Substitutions in a nanobody directed at a hemin binding protein

The starting design was a 115-residue nanobody modelled against the strands and adjoining loops of a hemin binding protein from Gammaproteobacteria. Nothing was measured: all structures and outcomes here were computed. Residues are numbered sequentially along each chain, not by an antibody scheme.

Target sequence: MMFKSKLATFVGALVLAGSSFAAQGIPQSCPGINAIQSEGLPNAGEIFQGMYLAYNVSNYATPSNWVFIMGPVMADSEEMALESSNGLLATMSGTPEPQNDNEGNWICEYDTNEPNVAALAIQADDMISPLRMARYLRRAH

Starting binder sequence: QVQLVESGGGLVQAGGSLRLSCAASGFTYLIFRMAWYRQAPGKEREWVAAIRVSTGRTKYADSVKGRFTISRDNAKNTVYLQMNSLKPEDTAVYYCYVFSRFFYWGQGTQVTVSA

The binder laid F32, F99 and F103 on a largely hydrophobic strand surface that included target I47, L53, I107, A118 and L120. Around this patch, binder R33, R52, K59 and R101 formed salt bridges with acidic side chains. The framework also took part, with Y37 against target M51, W47 against target N116, and R45 and W105 against target F48. Each new design was made from the incumbent, the best design so far, and compared with it.

The first design combined Y29L, R52Y, S100E and Y104Q. Its predicted hold on the target was far looser. Of the replaced residues, only R52 had been firmly engaged, pairing with target E109 and D111. Tyrosine cannot supply that charge, a plausible cause, but the variant could not be placed reliably and the other substitutions may have contributed.

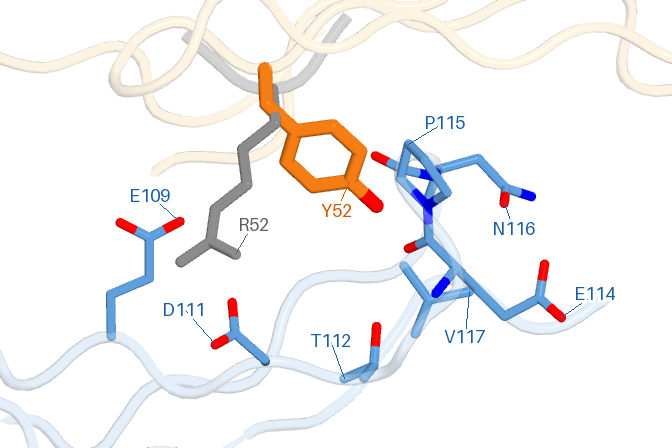
R52Y, overlaid on the earlier pose, with the old side chain gray, the new one orange and target residues including E109 and D111 blue. Each close-up shows one of several predicted models, with close polar atoms joined by dashes; only those that persist from model to model count as bonds in the text.

The K59N variant was predicted to engage the target far less strongly than the incumbent did. The CDR2 lysine had paired with target E114 and rested on P115, and without it no dependable pose emerged. A shorter, neutral asparagine presumably gave up an attraction that mattered in this particular sequence.

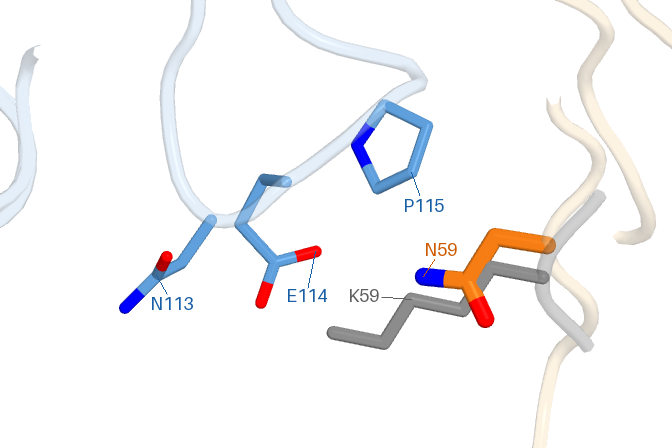
K59N beside target N113, E114 and P115.

Bearing L30R, the binder was expected to bind much less strongly. The CDR1 leucine had lain against target Q99 and D101. Although arginine might seem a natural partner for that aspartate, the model found no convincing complex, suggesting that compact packing suited the site better than a long, charged side chain.

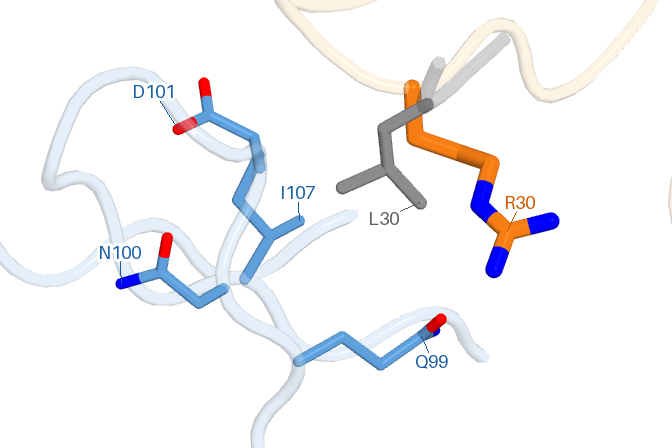
L30R, superimposed on the earlier pose, near target Q99, N100 and D101.

Scoring Y97D, R101M, F103Y and Y104D together suggested much poorer binding. In CDR3, Y97 had touched target M51, R101 had bridged to target D101 and E103, and F103 had covered target I47, M51 and P72. The new pose was uncertain. Adding acids while removing an arginine probably suited this acidic target badly, though no single substitution could be blamed.

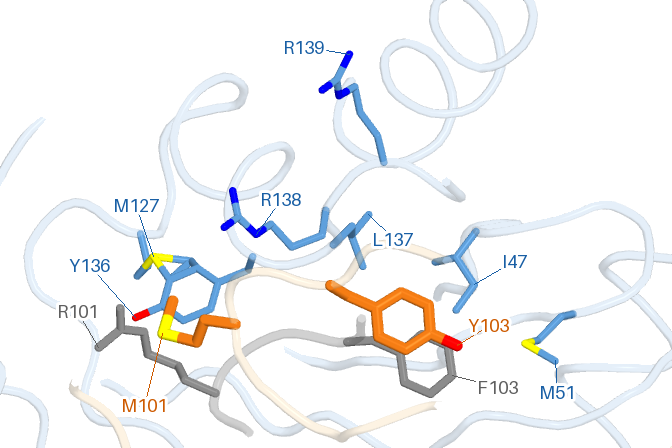
R101M and F103Y, laid onto the earlier pose, with target I47, M51 and Y136.

Given F99L, the model expected greatly diminished binding. Binder F99 had sat on target L53, A118 and L120, in the middle of the hydrophobic patch, and the leucine variant found no settled position. Since leucine is also nonpolar, the size and flat face of the ring were probably what mattered.

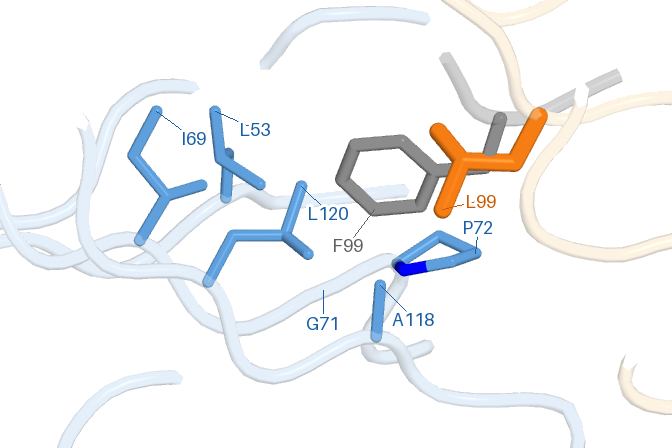
F99L among target L53, A118 and L120.

The next substitution was R57K, and the predicted hold was tighter. In CDR2, R57 had made no lasting contact, while the lysine only grazed target P115; elsewhere, binder W105 lost its packing against target A140. These contacts did not explain the gain. The R57K design became the incumbent.

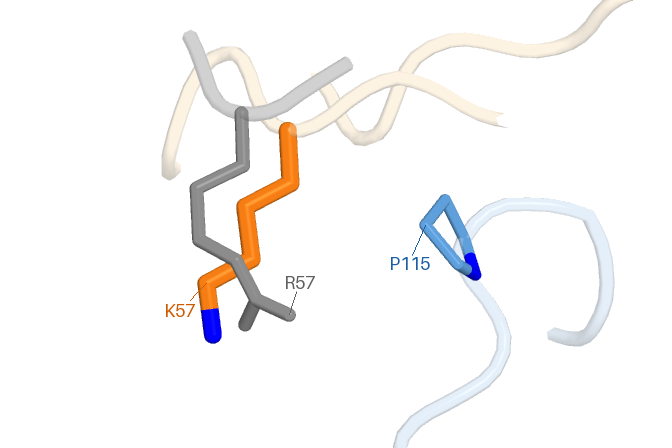
R57K beside target P115.

The variant with Y29F, L30S, F32N and R33M engaged the target far less strongly in the model than the incumbent did. Binder Y29 had leaned on target E103, L30 on target Q99 and D101, and F32 on target I107, E109 and L120, while R33 had paired with target E109. No trustworthy pose remained. Small polar residues at positions 30 and 32 may have stripped CDR1 of too much packing surface.

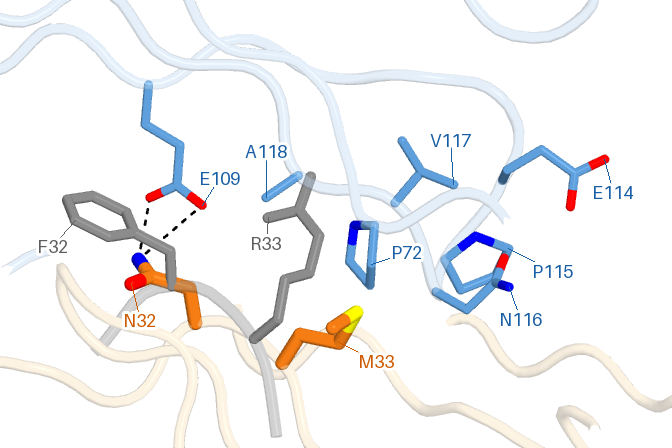
R33M and F32N with target E109, P115, V117 and A118.

Bearing F32Q, A50E, R52N and F99L, the binder was predicted to bind far more weakly. The design removed the rings that met target L120 and the arginine that paired with target E109 and D111, and it put an acid where alanine had fitted against target N116. Its placement was unresolved. F99L had already been damaging alone, so the result said little about the others.

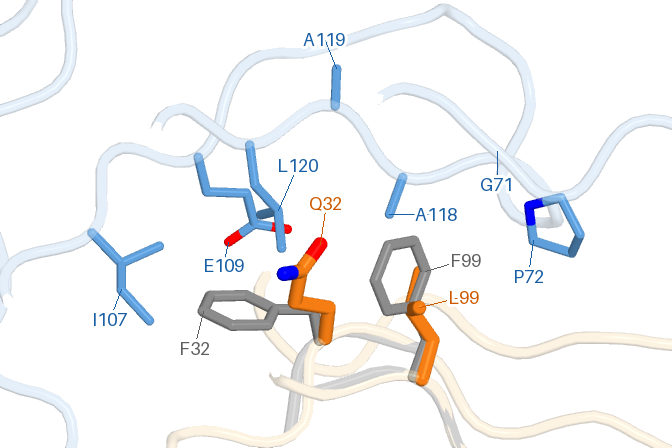
F99L and F32Q, overlaid on the earlier pose, near target I107, A118 and L120.

Evaluation of R33H, R52L, T58W and Y97M pointed to much poorer predicted binding. Binder R33 and R52 had both paired with target E109, whereas T58 had merely brushed target P115 and Y97 had rested on target M51. The new contacts could not be read, but leaving target E109 without a positive partner was a likely cost.

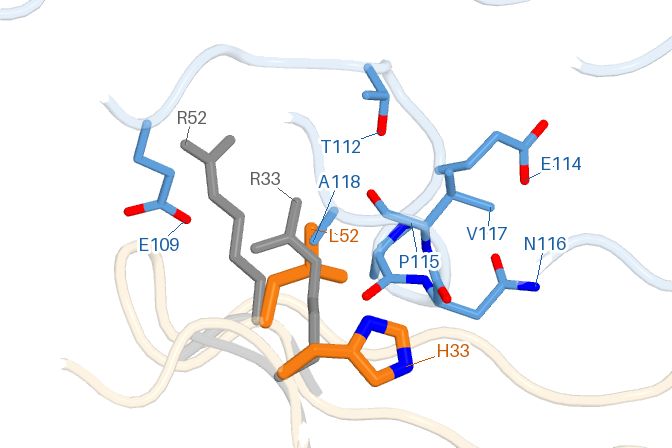
R33H and R52L, superimposed on the earlier pose, near target E109, P115 and V117.

Given L30P, R33I, S54R and the reversion K57R, the model expected diminished binding. The binder still docked, in a shifted pose. Its I33 gave up the salt bridge to target E109 and lay on N116, V117 and A118, while binder R54 replaced a hydrogen bond to target E109 with salt bridges to E109 and D111. Binder R57 hydrogen bonded to the backbone of target T112. On the other side of the balance, binder P30 kept target D101 but lost Q99, and binder F99 and R101 lost some packing. The new polar contacts apparently did not repay the combined losses.

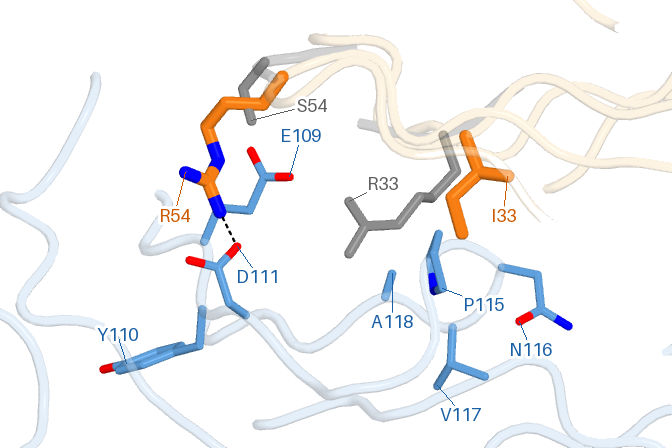
R33I and S54R with target E109, D111, N116 and A118.

Another design combined K59E, Y97I, R101Y and F103M. Its computed hold was far looser. K59E put a negative charge where lysine had paired with target E114, and R101Y removed the partner of target D101. The other substitutions took aromatic rings away from target M51, I47 and P72. With no reliable complex to inspect, charge repulsion and lost packing both remained possible causes.

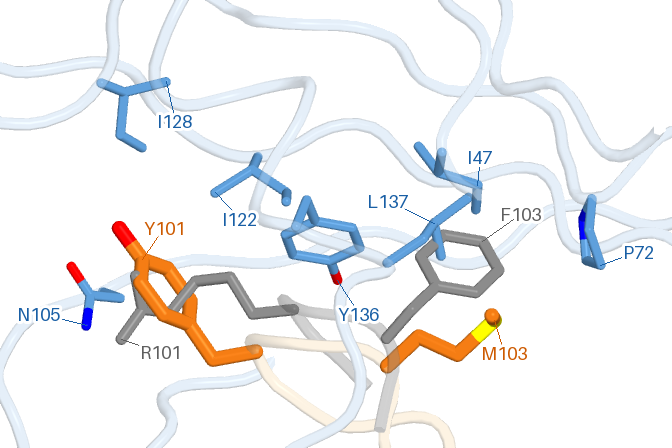
F103M and R101Y with target I47, P72, N105 and I122.

The variant carrying I51E, R52S, K57Y and K59R was predicted to engage much less strongly than the incumbent. Binder I51 and K57 had only skimmed target P115, and K59R preserved the charge facing target E114. Suspicion therefore fell on the loss of the R52 salt bridges and on the added glutamate, which might have disturbed CDR2, but the pose was too uncertain to decide.

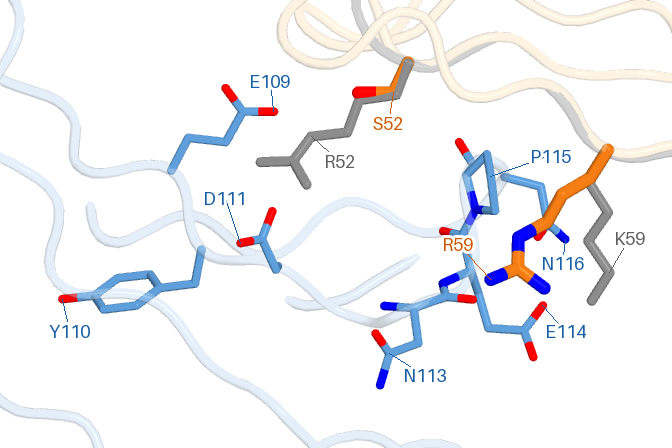
R52S and K59R, laid onto the earlier pose, near target E109, D111 and E114.

Bearing F103L, the binder was predicted to bind more strongly. The phenylalanine had contacted target I47, L53, G71 and P72. Leucine kept I47 and P72, and binder W105 gained packing against target I47. A smaller hydrophobic residue may have let its neighbours settle more comfortably, in contrast to the same exchange at binder position 99. F103L joined R57K in the incumbent.

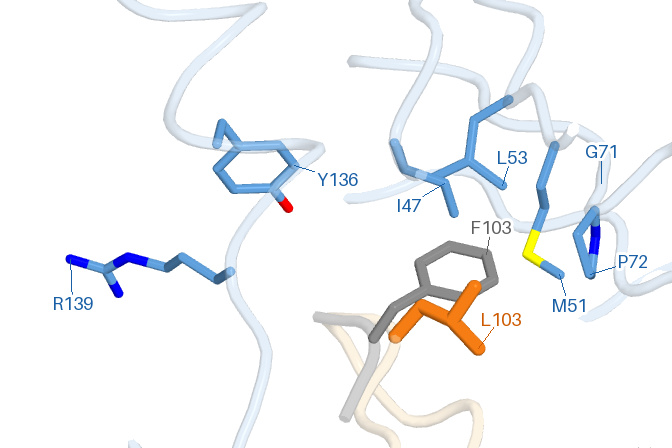
F103L among target I47, L53, G71 and P72.

Scoring Y29L, Y97I, F99H and Y104P suggested far poorer binding. In this incumbent, binder F99 spanned target L53, G71, P72, A118 and L120, a surface poorly matched to the more polar histidine. Proline might also have distorted the CDR3 backbone, and binder Y29 and Y97 had both supplied packing. No credible pose was available to separate these effects.

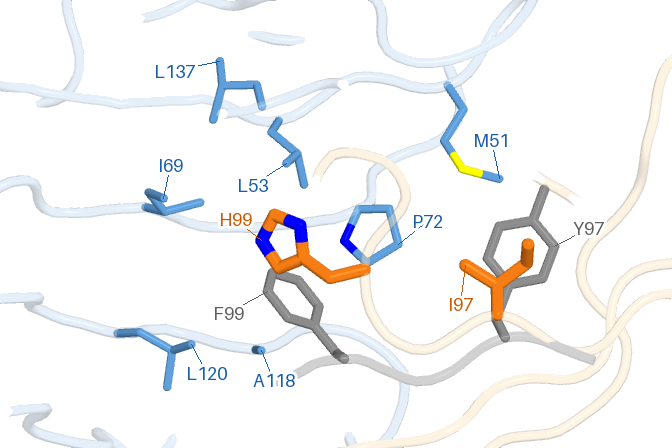
F99H and Y97I, overlaid on the earlier pose, with target M51, L53, P72 and L120.

Given Y29N, R33L, S54R and K59N, the model expected improved binding. Binder L33 rested on target N116, giving up the arginine's salt bridge to E109 and its backbone hydrogen bonds. Neighbouring residues appeared to take over: binder R54 paired with target E109 and D111, while binder R52 released D111 and gained hydrogen bonds to the backbone of target Y110 and V117. Binder N29 lost the tyrosine's packing on target D101 and E103, but binder T28 now met E103.

Binder N59 kept contact with target P115 and lost the salt bridge to E114. K59N had been very harmful alone, so its cost evidently depended on the surrounding sequence. All four substitutions passed into the incumbent, although none could be credited individually.

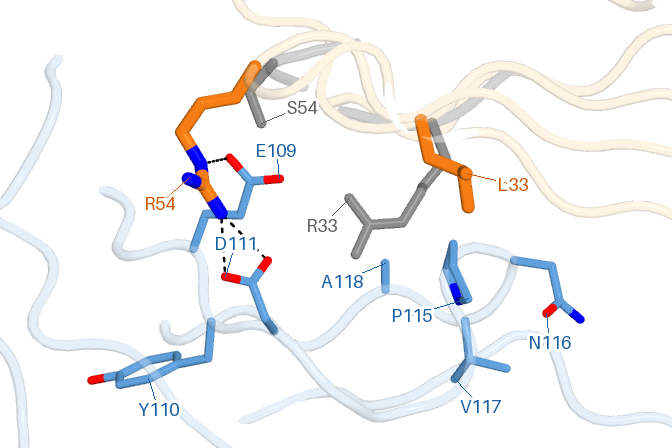
R33L and S54R with target E109, Y110, D111 and N116.

The substitutions L30S, F32N, R52E and R54E came next, and the predicted hold was far looser. Binder R52 and R54 had faced the acidic pair of target E109 and D111, where glutamates would probably be repelled. The design also removed the CDR1 side chains that had covered target Q99, I107 and L120, and it could not be docked with confidence.

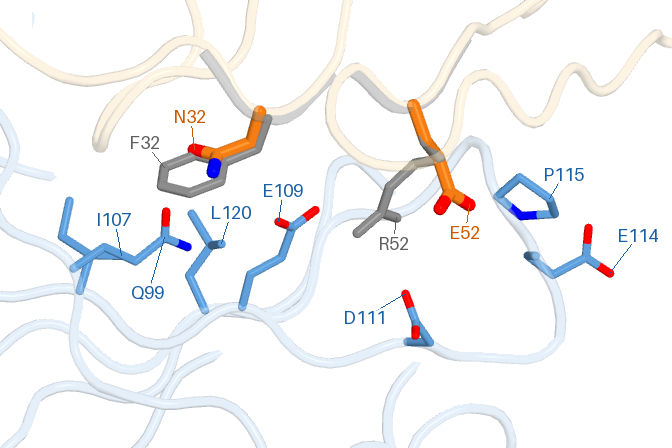
R52E and F32N, superimposed on the earlier pose, near target I107, E109, D111 and L120.

The variant with N59V, Y97Q, R101G and F102W was modelled as engaging far less strongly than the incumbent. Binder R101 had hydrogen bonded to target N105 and Y136 and lain against I107, whereas glycine made no persistent contact. Binder Q97 scarcely reached target M51, and W102 lost the phenylalanine's packing on target Y136 and R139. Although binder V59 added contact with target N116, the erosion of the CDR3 interface probably outweighed it.

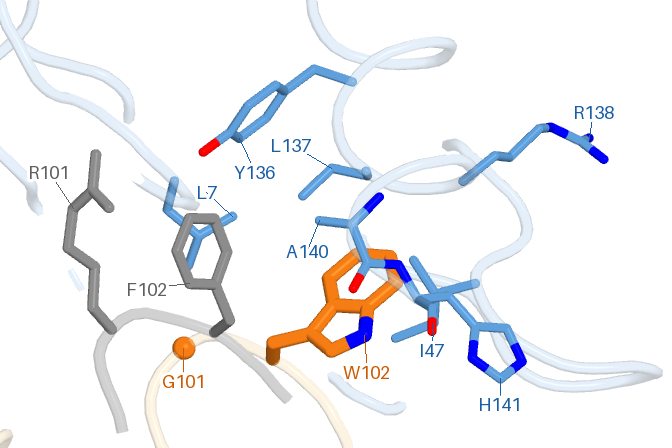
R101G and F102W with target Y136, L137 and R138.

Bearing Y97W, the binder was expected to bind less strongly. Tyrosine had rested on target M51, whereas tryptophan lay against P72. Binder L103 lost its own contact with target P72, and binder F99 and Y37 lost target G71 and M74, respectively. The larger ring seemed to compete with its neighbours for the same surface, and the incumbent was kept.

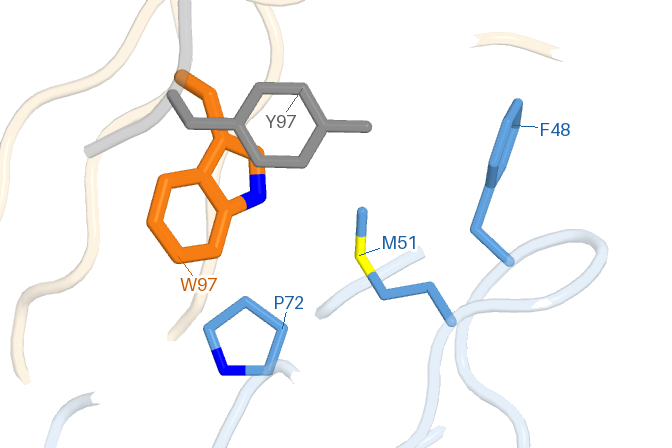
Y97W near target F48, M51 and P72.

The best design overall carried Y29N, R33L, S54R, R57K, K59N and F103L. Its interface was modelled with confidence, and its predicted binding was far better than that of the starting design.

Final binder sequence: QVQLVESGGGLVQAGGSLRLSCAASGFTNLIFLMAWYRQAPGKEREWVAAIRVRTGKTNYADSVKGRFTISRDNAKNTVYLQMNSLKPEDTAVYYCYVFSRFLYWGQGTQVTVSA

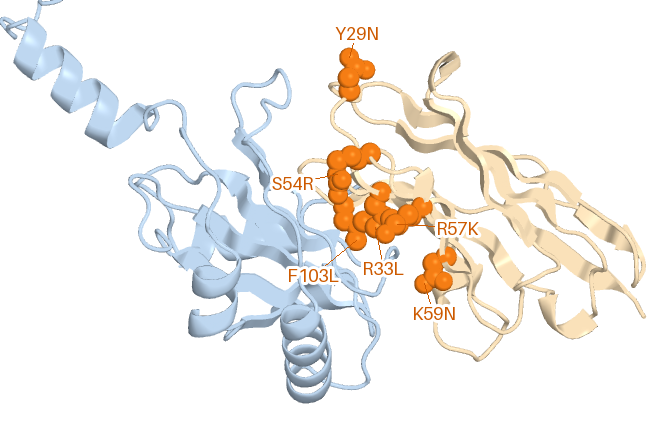
The final complex, with the target pale blue, the binder pale orange and the side chains that differ from the start as orange spheres.

Taken together, the predictions favored a closely fitted hydrophobic centre on the target's strands. Single substitutions supported phenylalanine over leucine at binder position 99, leucine over phenylalanine at 103, tyrosine over tryptophan at 97 and, at the edge, leucine over arginine at 30. Binder F32 on target I107 and L120, R101 on target N105 and I107, and F102 on target Y136 also appeared worth keeping, though they were changed only in groups.

Beside that centre, the predictions favored positive charge facing target E109 and D111, best supplied by binder R52 and R54 with leucine at 33. Asparagine at binder position 59 was tolerated in that arrangement but not in the starting design. The changes to avoid, by these predictions, were acids facing the target's acidic residues, small polar groups in place of the packing side chains at binder positions 30 and 32, and loss of the arginine at 52 or 101.